# Reshaping a nanobody against a PqqD family protein

The target is a PqqD family protein from a Verrucomicrobiota bacterium: MTMDSIVVAGNDQVTTDLDGETIGLQMANGIYFNLNPVGTSVWKLIQEPRKVRRIYEELINEYTVQPEVCERDLLALLQQLAEAQLVIVES

The starting binder is a nanobody (VHH): QVQLQESGGGLVQAGGSLRLSCAASGSLSGSDSMGWYRQAPGKQREFVAISYDGGRDYAGSVKGRFTISRDNAKNTVYLQMNSLEPEDTAVYYCNVSLTYISYWGQGTQVTVSA

This is the structural model for those sequences.
């Protein structure tokens, strides 16, 4: 996973927005998950294929965060979502 | 994929004890927090206990009676519940929280009879 990777939300979950957070159900395993407000912002941006660098640009403009911290945390989040099969990594 | 497996619930008389377990597997290695919430009928889900790097914390209503512990090698969290009261009756949910995402178990019923 790099800043030049293209990511998109997978197709095996249903989600809803509640008070600025996301509540979701992975259908294959029946597990519920919750995304906090930052996670929800990322989730909304990847409902269509999106380059990670573009996501980073949206986050750095929206939140007061150090650029290096934002990049590290965004890559870690997307890697966690890909490992959970909530995100598909495209080239 | 992520899997959470809760166990240890059941029926117990007031004053009794139960031990809940929640085993997490899949892409949850790496260390955020694991904890327990509960929901009684007609009430909102409420915090019970959490184990995180650097400590543990408890809701005031269970402090001194419940003990949370964690086996990081097995990605398993335990809740030892002593001196149970009828007010502890609820579905108990395991929660595993990373920085931006958290996962919830299916819940295990705990029923404390007078």
């Amino acid at each position: 996973m790099t800043m030049d990777s293209i990511v998109v939300a997978g197709n095996d979950q249903v989600t809803t927005d509640l008070d600025g957070e996301t509540i979701g159900l992975q259908m294959a395993n029946g597990i519920y998950f919750n995304l906090n407000p930052v996670g929800t912002s990322v989730w909304k941006l990847i409902q269509e294929p999106r380059k990670v660098r573009r996501i980073y640009e949206e986050l750095i403009n929206e939140y007061t965060v150090q650029p290096e911290v934002c990049e590290r945390d965004l890559l870690a989040l997307l890697q966690q979502l890909a490992e959970a099969q909530l995100v598909i990594v495209e080239s | 994929q992520v899997q959470l497996q809760e166990s240890g619930g059941g029926l117990v008389q007031a004053g009794g004890s139960l031990r809940l377990s929640c085993a997490a597997s899949g892409s949850l290695s790496g260390s955020d927090s694991m904890g327990w919430y509960r929901q009684a009928p007609g009430k909102q889900r409420e915090f019970v206990a959490i184990s995180y790097d650097g400590g543990r914390d408890y809701a005031g209503s269970v402090k001194g009676r419940f003990t949370i512990s964690r086996d990081n090698a097995k990605n398993t969290v335990y809740l030892q519940m002593n001196s149970l009261e009828p007010e502890d009756t609820a579905v108990y949910y395991c929660n595993v929280s990373l920085t931006y995402i958290s996962y919830w178990g299916q819940g295990t019923q705990v029923t404390v009879s007078a």

The site joins target strands, including residues 30 to 35, with a helical surface carrying Val38, Asp73, Leu77, Gln80, Leu81, Glu83 and Ala84. The binder's CDR3 runs along the strand, pairing backbone to backbone with target Tyr32, Asn34 and Asn36, while CDR1 reaches target Glu83. Numbering is sequential along each chain and follows no antibody scheme.

Every structure and binding effect here is computed by a prediction model, not measured. The starting binder is the first working design.

## Mutant 1: I101V

Binder Ile101, in CDR3, rests on target Phe33 and Leu35. The I101V form is predicted to grip the target far more tightly, and becomes the working design.

Valine keeps target Leu35 and trades Phe33 for Leu81. Binder Tyr103 gains target Leu86 and a hydrogen bond to Gln80. Removing a methyl group probably lets the loop settle closer to the helix.

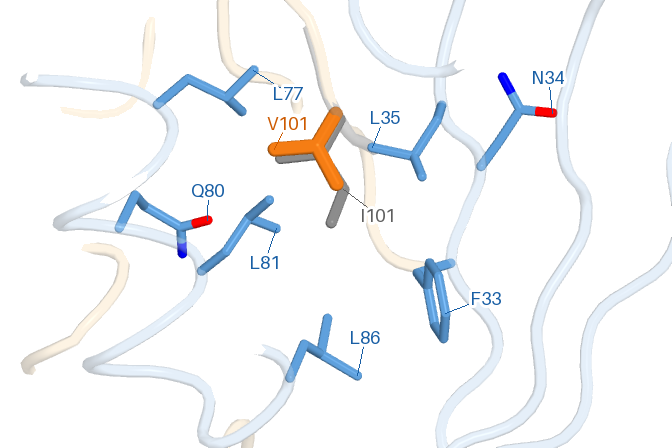
I101V near target Phe33, Leu35 and Leu81, with the old side chain gray, the new one orange and target residues blue. These views use one predicted model apiece and draw its polar contacts as dashes; some don't hold up in repeat predictions, and the text doesn't count them.

## Mutant 2: L28I/Y100M/V101I

Binder Leu28 in CDR1 grazes target Gln80. In CDR3, Tyr100 lies against target Asn36, Val38, Asp73 and Leu77, hydrogen-bonding to Asp73, and Val101 touches target Leu35 and Leu81. With L28I/Y100M/V101I, the binder is expected to bind far less tightly.

Ile28 makes no lasting contact, Met100 cannot hydrogen-bond to target Asp73, and Ile101 misses target Leu81. Undoing I101V probably contributes.

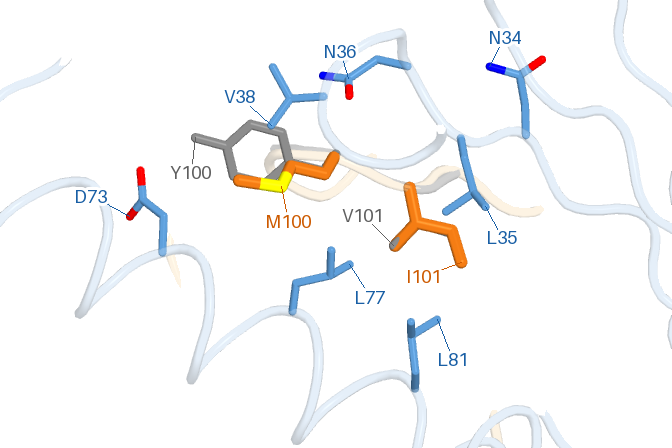
Y100M and V101I among target Leu35, Asn36, Asp73 and Leu77.

## Mutant 3: S102N

Binder Ser102 pairs with target Asn34 through the backbone. The predicted verdict on S102N is much weaker binding.

Asparagine keeps the pairing and adds packing against Asn34, but binder Val101 loses target Leu81, and binder Tyr103 its bond to target Gln80. The larger side chain may shift the strand and unseat its neighbours.

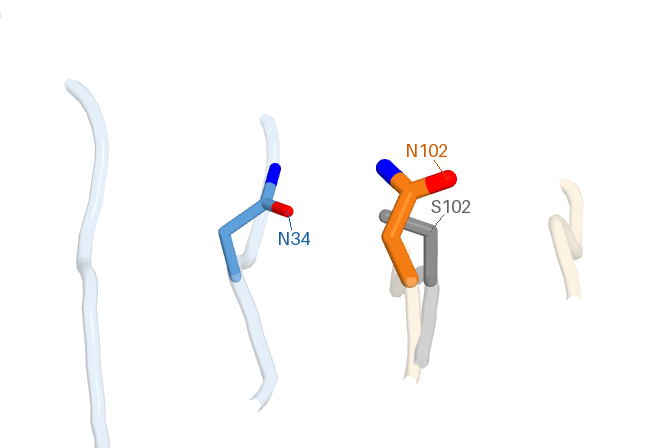
S102N beside target Asn34.

## Mutant 4: Y100L/S102I/Y103I

Binder Tyr100 bonds to target Asp73, Ser102 pairs with target Asn34, and Tyr103 covers target Ile31, Phe33, Gln80 and Leu86. Where Y100L/S102I/Y103I is made, predicted affinity falls steeply.

No reliable binding arrangement emerges. Aliphatic side chains lack the tyrosines' flat faces and hydroxyls, though no single mutation can be blamed.

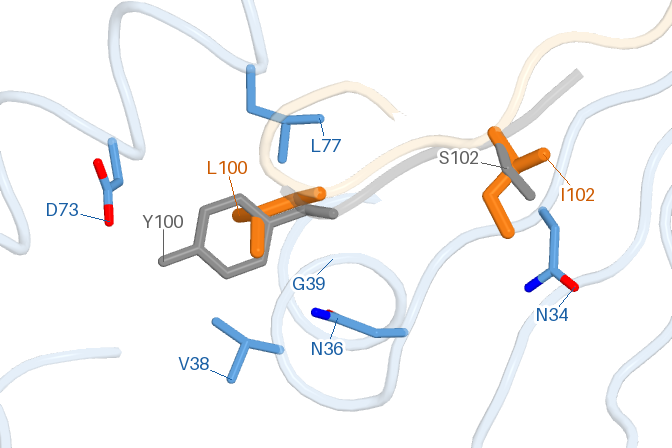
Y100L and S102I near target Asn34, Asn36, Asp73 and Leu77.

## Mutant 5: S27Y/Y100F/S102T

Binder Ser27 in CDR1 touches target Glu83, while Tyr100 and Ser102 pair with target Asn36 and Asn34. Swapped into the working design, S27Y/Y100F/S102T severely impairs modelled binding.

The complex is too uncertain for its contacts to explain this. Phe100 lacks the hydroxyl that met target Asp73 and Thr102 adds a branch, so even conservative mutations may matter.

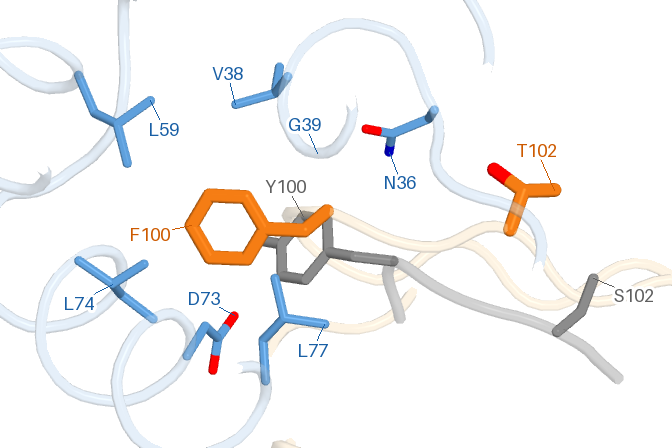
Y100F and S102T near target Asn36, Val38, Asp73 and Leu77.

## Mutant 6: L98K

Binder Leu98, in CDR3, leans on target Gln80. All told, the L98K mutant is predicted to bind far more weakly.

Lysine still touches Gln80, but binder Tyr103 loses both its packing and its hydrogen bond there. A flexible, charged side chain may support this cluster poorly.

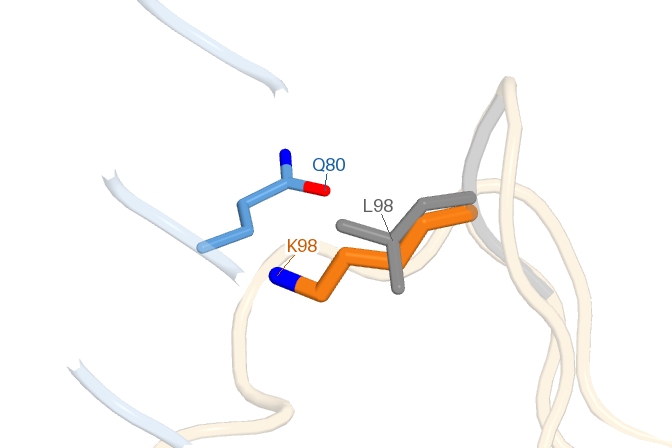
L98K beside target Gln80.

## Mutant 7: V101L

Binder Val101 sits against target Leu35 and Leu81. The V101L form has a much looser predicted grip.

Leucine touches target Phe33 and Leu35, as the original isoleucine did, and binder Tyr103 loses target Gln80 and Leu86. Size seems to matter here as well as hydrophobicity.

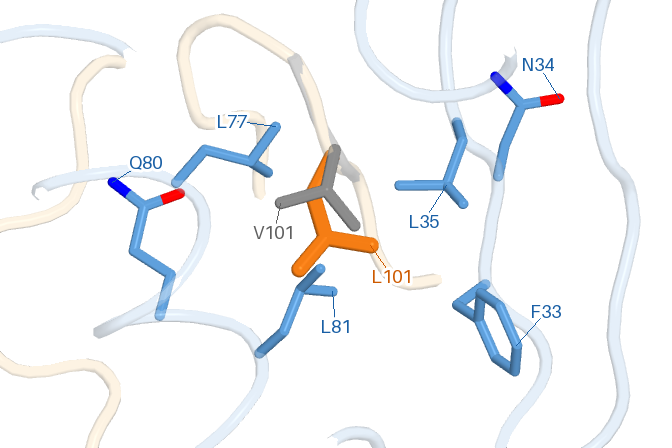
V101L among target Phe33, Leu35 and Leu81.

## Mutant 8: L98F

Binder Leu98 has target Gln80 as its partner. With L98F, the binder is expected to bind more tightly, and this becomes the working design.

Phenylalanine stays on Gln80, which gains a backbone hydrogen bond with binder Ser27. Binder Val101 adds target Leu77, and binder Tyr103 adds target Ala84. The rigid ring may help seat both loops against the helix.

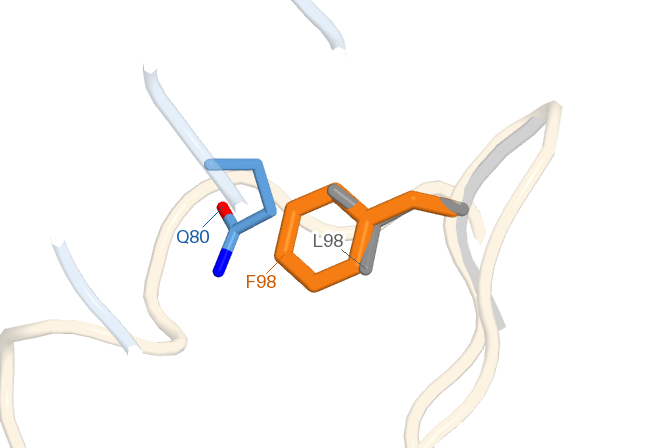
L98F beside target Gln80.

## Mutant 9: F98R

Binder Phe98 now covers target Gln80. For F98R, the computed verdict is sharply worsened binding.

Arginine keeps that contact, but binder Ser27 loses target Gln80 and Glu83, and binder Val101 loses target Leu77. As with lysine, reaching Gln80 seems insufficient when the side chain is charged.

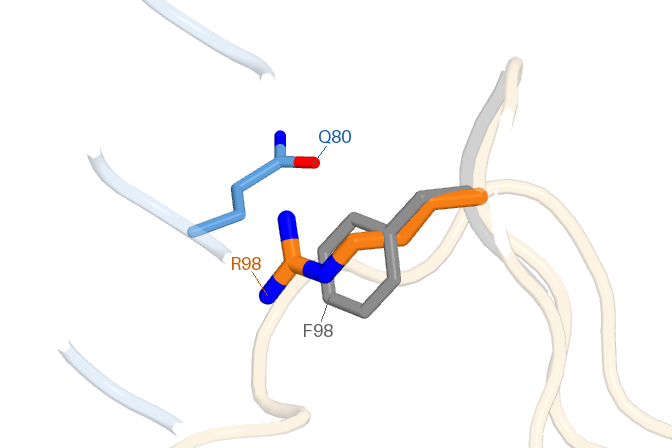
F98R beside target Gln80.

## Mutant 10: Y103V

Binder Tyr103 spans target Ile31, Phe33, Gln80 and Ala84. Where Y103V is made, predicted affinity plunges.

The model finds no convincing placement for the binder. Valine is probably too short to bridge the target's strand and helix.

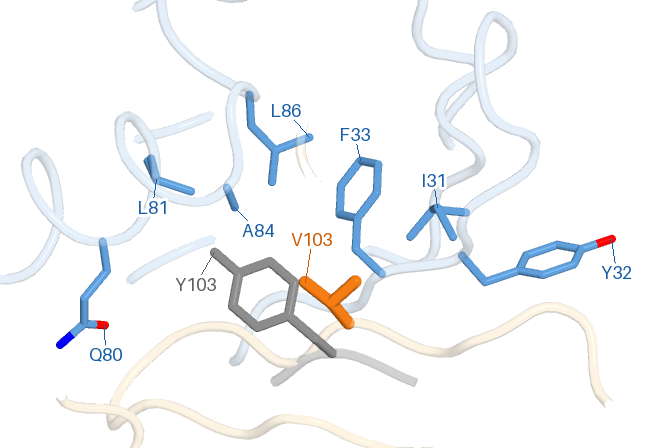
Y103V near target Ile31, Phe33, Gln80 and Ala84.

## Mutant 11: Y100I/S102I/Y103S

Binder Tyr100 and Ser102 pair with target Asn36 and Asn34, and Tyr103 covers target Ile31 and Phe33. Introducing Y100I/S102I/Y103S greatly impairs predicted binding.

No dependable complex results. Losing the ring at 103 could suffice, judging by Y103V, but the effects are not separated.

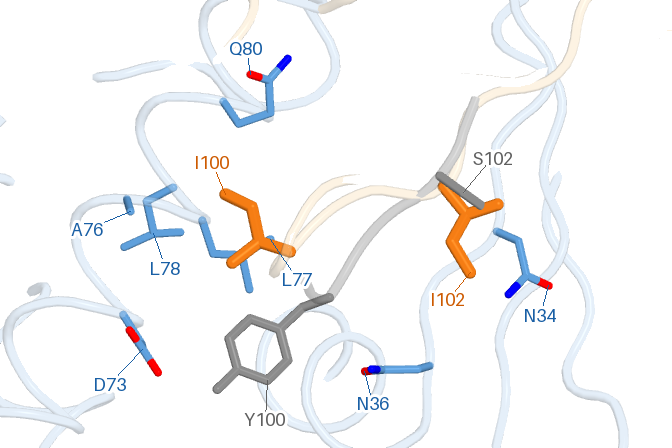
Y100I and S102I, overlaid on the working design's pose, near target Asn34, Asn36 and Leu77.

## Mutant 12: V101F

Binder Val101 nestles among target Leu35, Leu77 and Leu81. Overall, the V101F mutant binds far more weakly in the model.

Phenylalanine keeps these partners and adds target Gln80, but binder Tyr103 loses its packing on Gln80 and binder Ser27 its bond there. The ring probably crowds the pocket at its neighbours' expense.

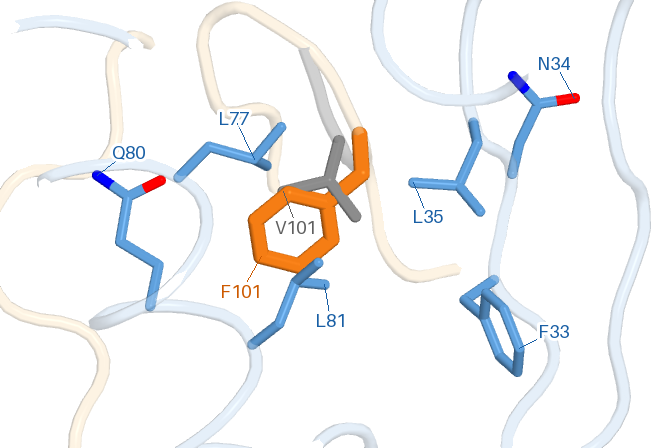
V101F among target Leu35, Leu77, Gln80 and Leu81.

## Mutant 13: S27Y/S29T/Y100H

Binder Ser27 contacts target Gln80 and Glu83, Ser29 in CDR1 brushes target Gln80, and Tyr100 bonds to target Asp73. The S27Y/S29T/Y100H form is predicted to grip more tightly, and becomes the working design.

Tyr27 adds hydrogen bonds to target Gln26 and Asn29 and packs against Ala84. His100 gives up target Asp73 but adds a hydrogen bond to Asn36, while Thr29 has no lasting contact. The new polar links plausibly help, though the credit cannot be divided.

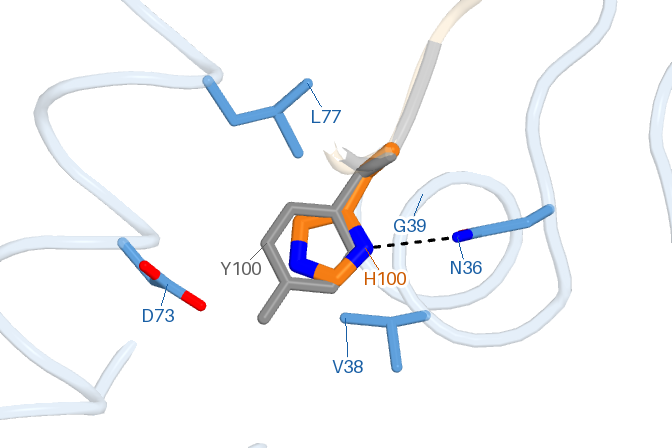
Y100H near target Asn36, Val38, Asp73 and Leu77.

## Mutant 14: L28G/V101P/Y103F

Binder Leu28 grazes target Ile31, Val101 fills the pocket by target Leu35, and Tyr103 rests on target Ile31 and Phe33. With L28G/V101P/Y103F, binding is expected to be far looser.

The binder's position is unresolved. Proline may distort the paired strand and glycine may loosen CDR1, so this says little about Phe103 alone.

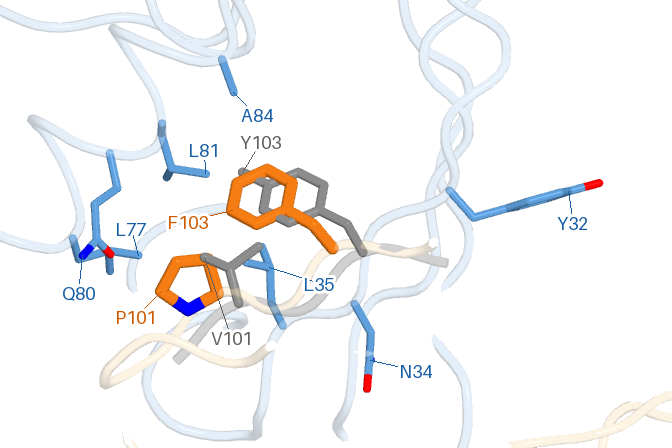
V101P and Y103F near target Leu35, Leu77 and Leu81.

## Mutant 15: Y27F/L28V/Y103S

Binder Tyr27 bonds to target Gln26 and Asn29, Leu28 skims target Ile31, and Tyr103 covers target Ile31 and Phe33. The verdict on Y27F/L28V/Y103S is a large predicted loss of binding.

No trustworthy complex forms in the model. Removing the hydroxyl at 27 and the ring at 103 could each contribute.

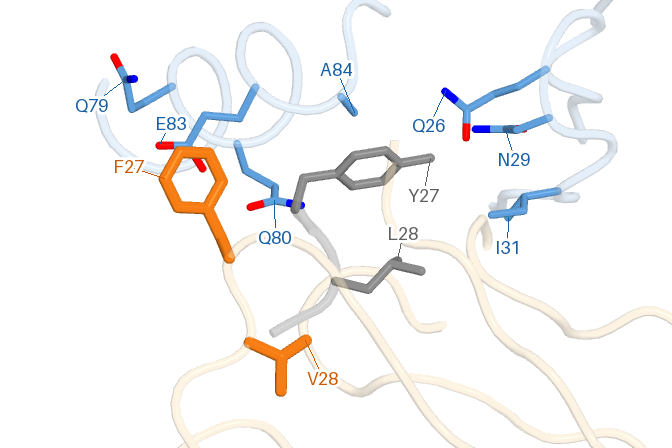
Y27F and L28V, overlaid on the working design's pose, near target Gln26, Asn29 and Glu83.

## Mutant 16: Y27S/H100Y/V101I

These mutations restore starting residues. Binder Tyr27 currently reaches target Gln26 and Asn29, His100 bonds to target Asn36, and Val101 touches target Leu35, Leu77 and Leu81. Where Y27S/H100Y/V101I is made, predicted affinity drops.

Tyr100 regains target Asp73, but Ser27 loses target Gln26 and Asn29, and Ile101 loses target Leu77 and Leu81. The recovered bond apparently cannot offset these losses.

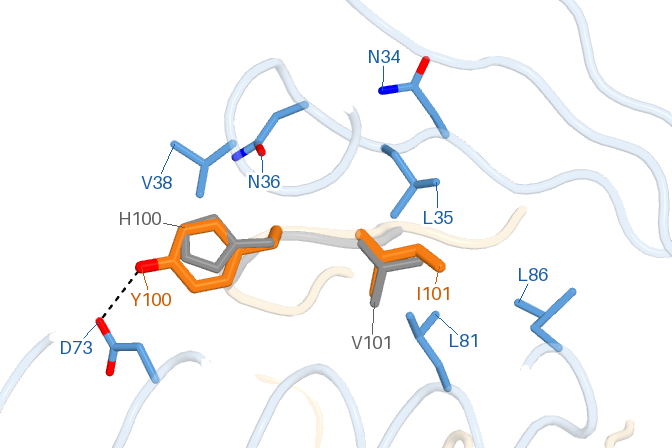
H100Y and V101I near target Leu35, Asn36, Asp73 and Leu81.

## Mutant 17: Y103W

Binder Tyr103 lies on target Ile31 and Phe33. Swapped into the working design, Y103W leaves predicted binding about the same, so tyrosine stays.

Tryptophan also reaches target Gln80, Leu81, Ala84 and Leu86. However, binder Tyr27 loses its bonds to target Gln26 and Asn29, and binder Val101 loses target Leu81. The gains and losses seem to cancel.

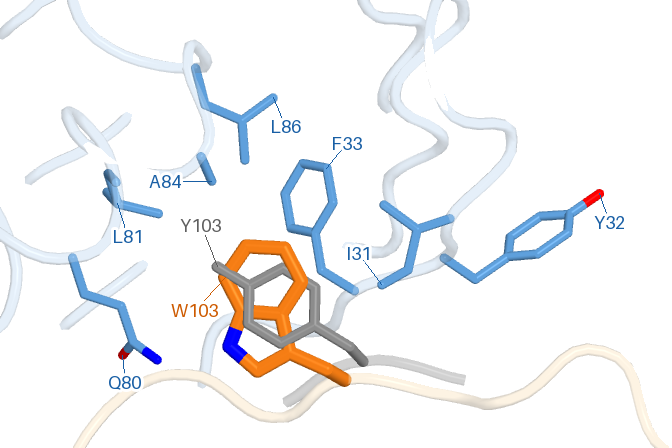
Y103W among target Ile31, Phe33, Leu81 and Leu86.

## Mutant 18: F98E/S102L/Y103F

Binder Phe98 covers target Gln80, Ser102 pairs with target Asn34, and Tyr103 rests on target Ile31 and Phe33. All told, F98E/S102L/Y103F is predicted to bind much more weakly.

The new residues keep those contacts, but binder Tyr27 loses its bonds to target Gln26, Asn29 and Gln80. Charge at 98 is a plausible cause, though not isolated here.

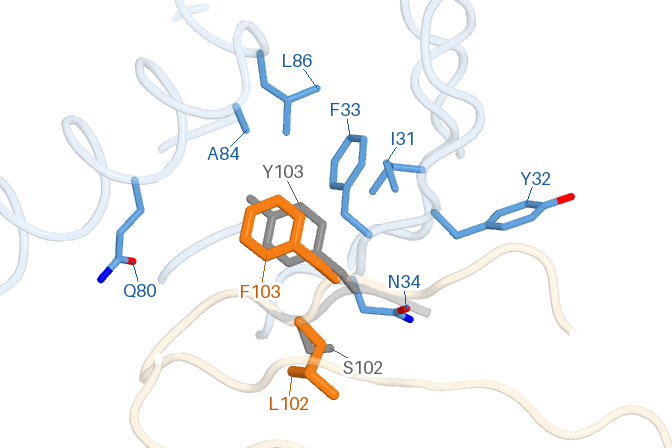
S102L and Y103F near target Ile31, Phe33 and Asn34.

## Mutant 19: F98D

Binder Phe98 rests against target Gln80. The F98D form is computed to grip far less tightly.

Aspartate hydrogen-bonds to Gln80 in place of packing, and binder Tyr27 loses its bonds to target Gln26, Asn29 and Gln80. The direct bond seems a poor substitute for the ring's support.

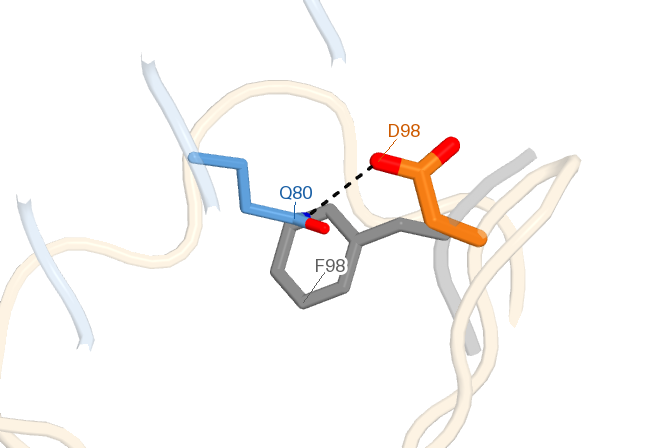
F98D beside target Gln80.

## What this target wants from a binder

The best design is mutant 13, which carries S27Y/S29T/L98F/Y100H/I101V and is predicted to bind far better than the start: QVQLQESGGGLVQAGGSLRLSCAASGYLTGSDSMGWYRQAPGKQREFVAISYDGGRDYAGSVKGRFTISRDNAKNTVYLQMNSLEPEDTAVYYCNVSFTHVSYWGQGTQVTVSA

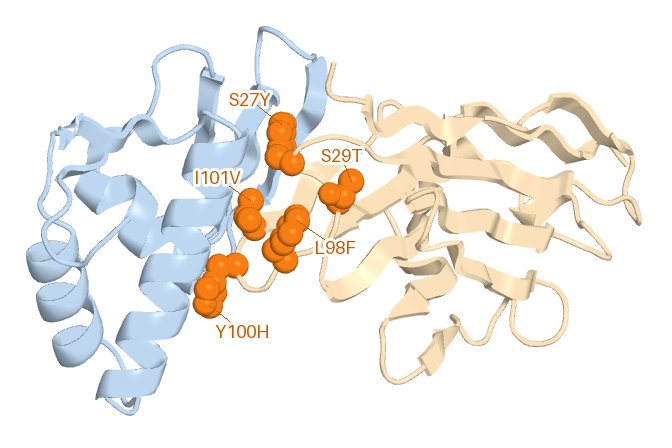
The final complex, with the target pale blue, the binder pale orange and side chains that differ from the start as orange spheres.

The predictions favor a binder strand whose residues 100, 102 and 104 pair with the backbone of target Asn36, Asn34 and Tyr32. Along it, they favor small, hydrophobic valine at 101 against target Leu35, Leu77 and Leu81, and a large aromatic at 103, tyrosine or tryptophan, over target Ile31 and Phe33. Phenylalanine is preferred at 98, against target Gln80, and serine outperforms asparagine at 102.

Tyrosine at binder position 27, reaching target Gln26 and Asn29, and a hydrogen-bonding ring such as histidine at 100 are also favored, although their benefit appears only in combination.

The predictions argue against either charge at 98, anything bulkier than valine at 101, a small side chain at 103 and, more tentatively, enlarging 102. A new contact is best judged by whether the neighbouring residues keep theirs.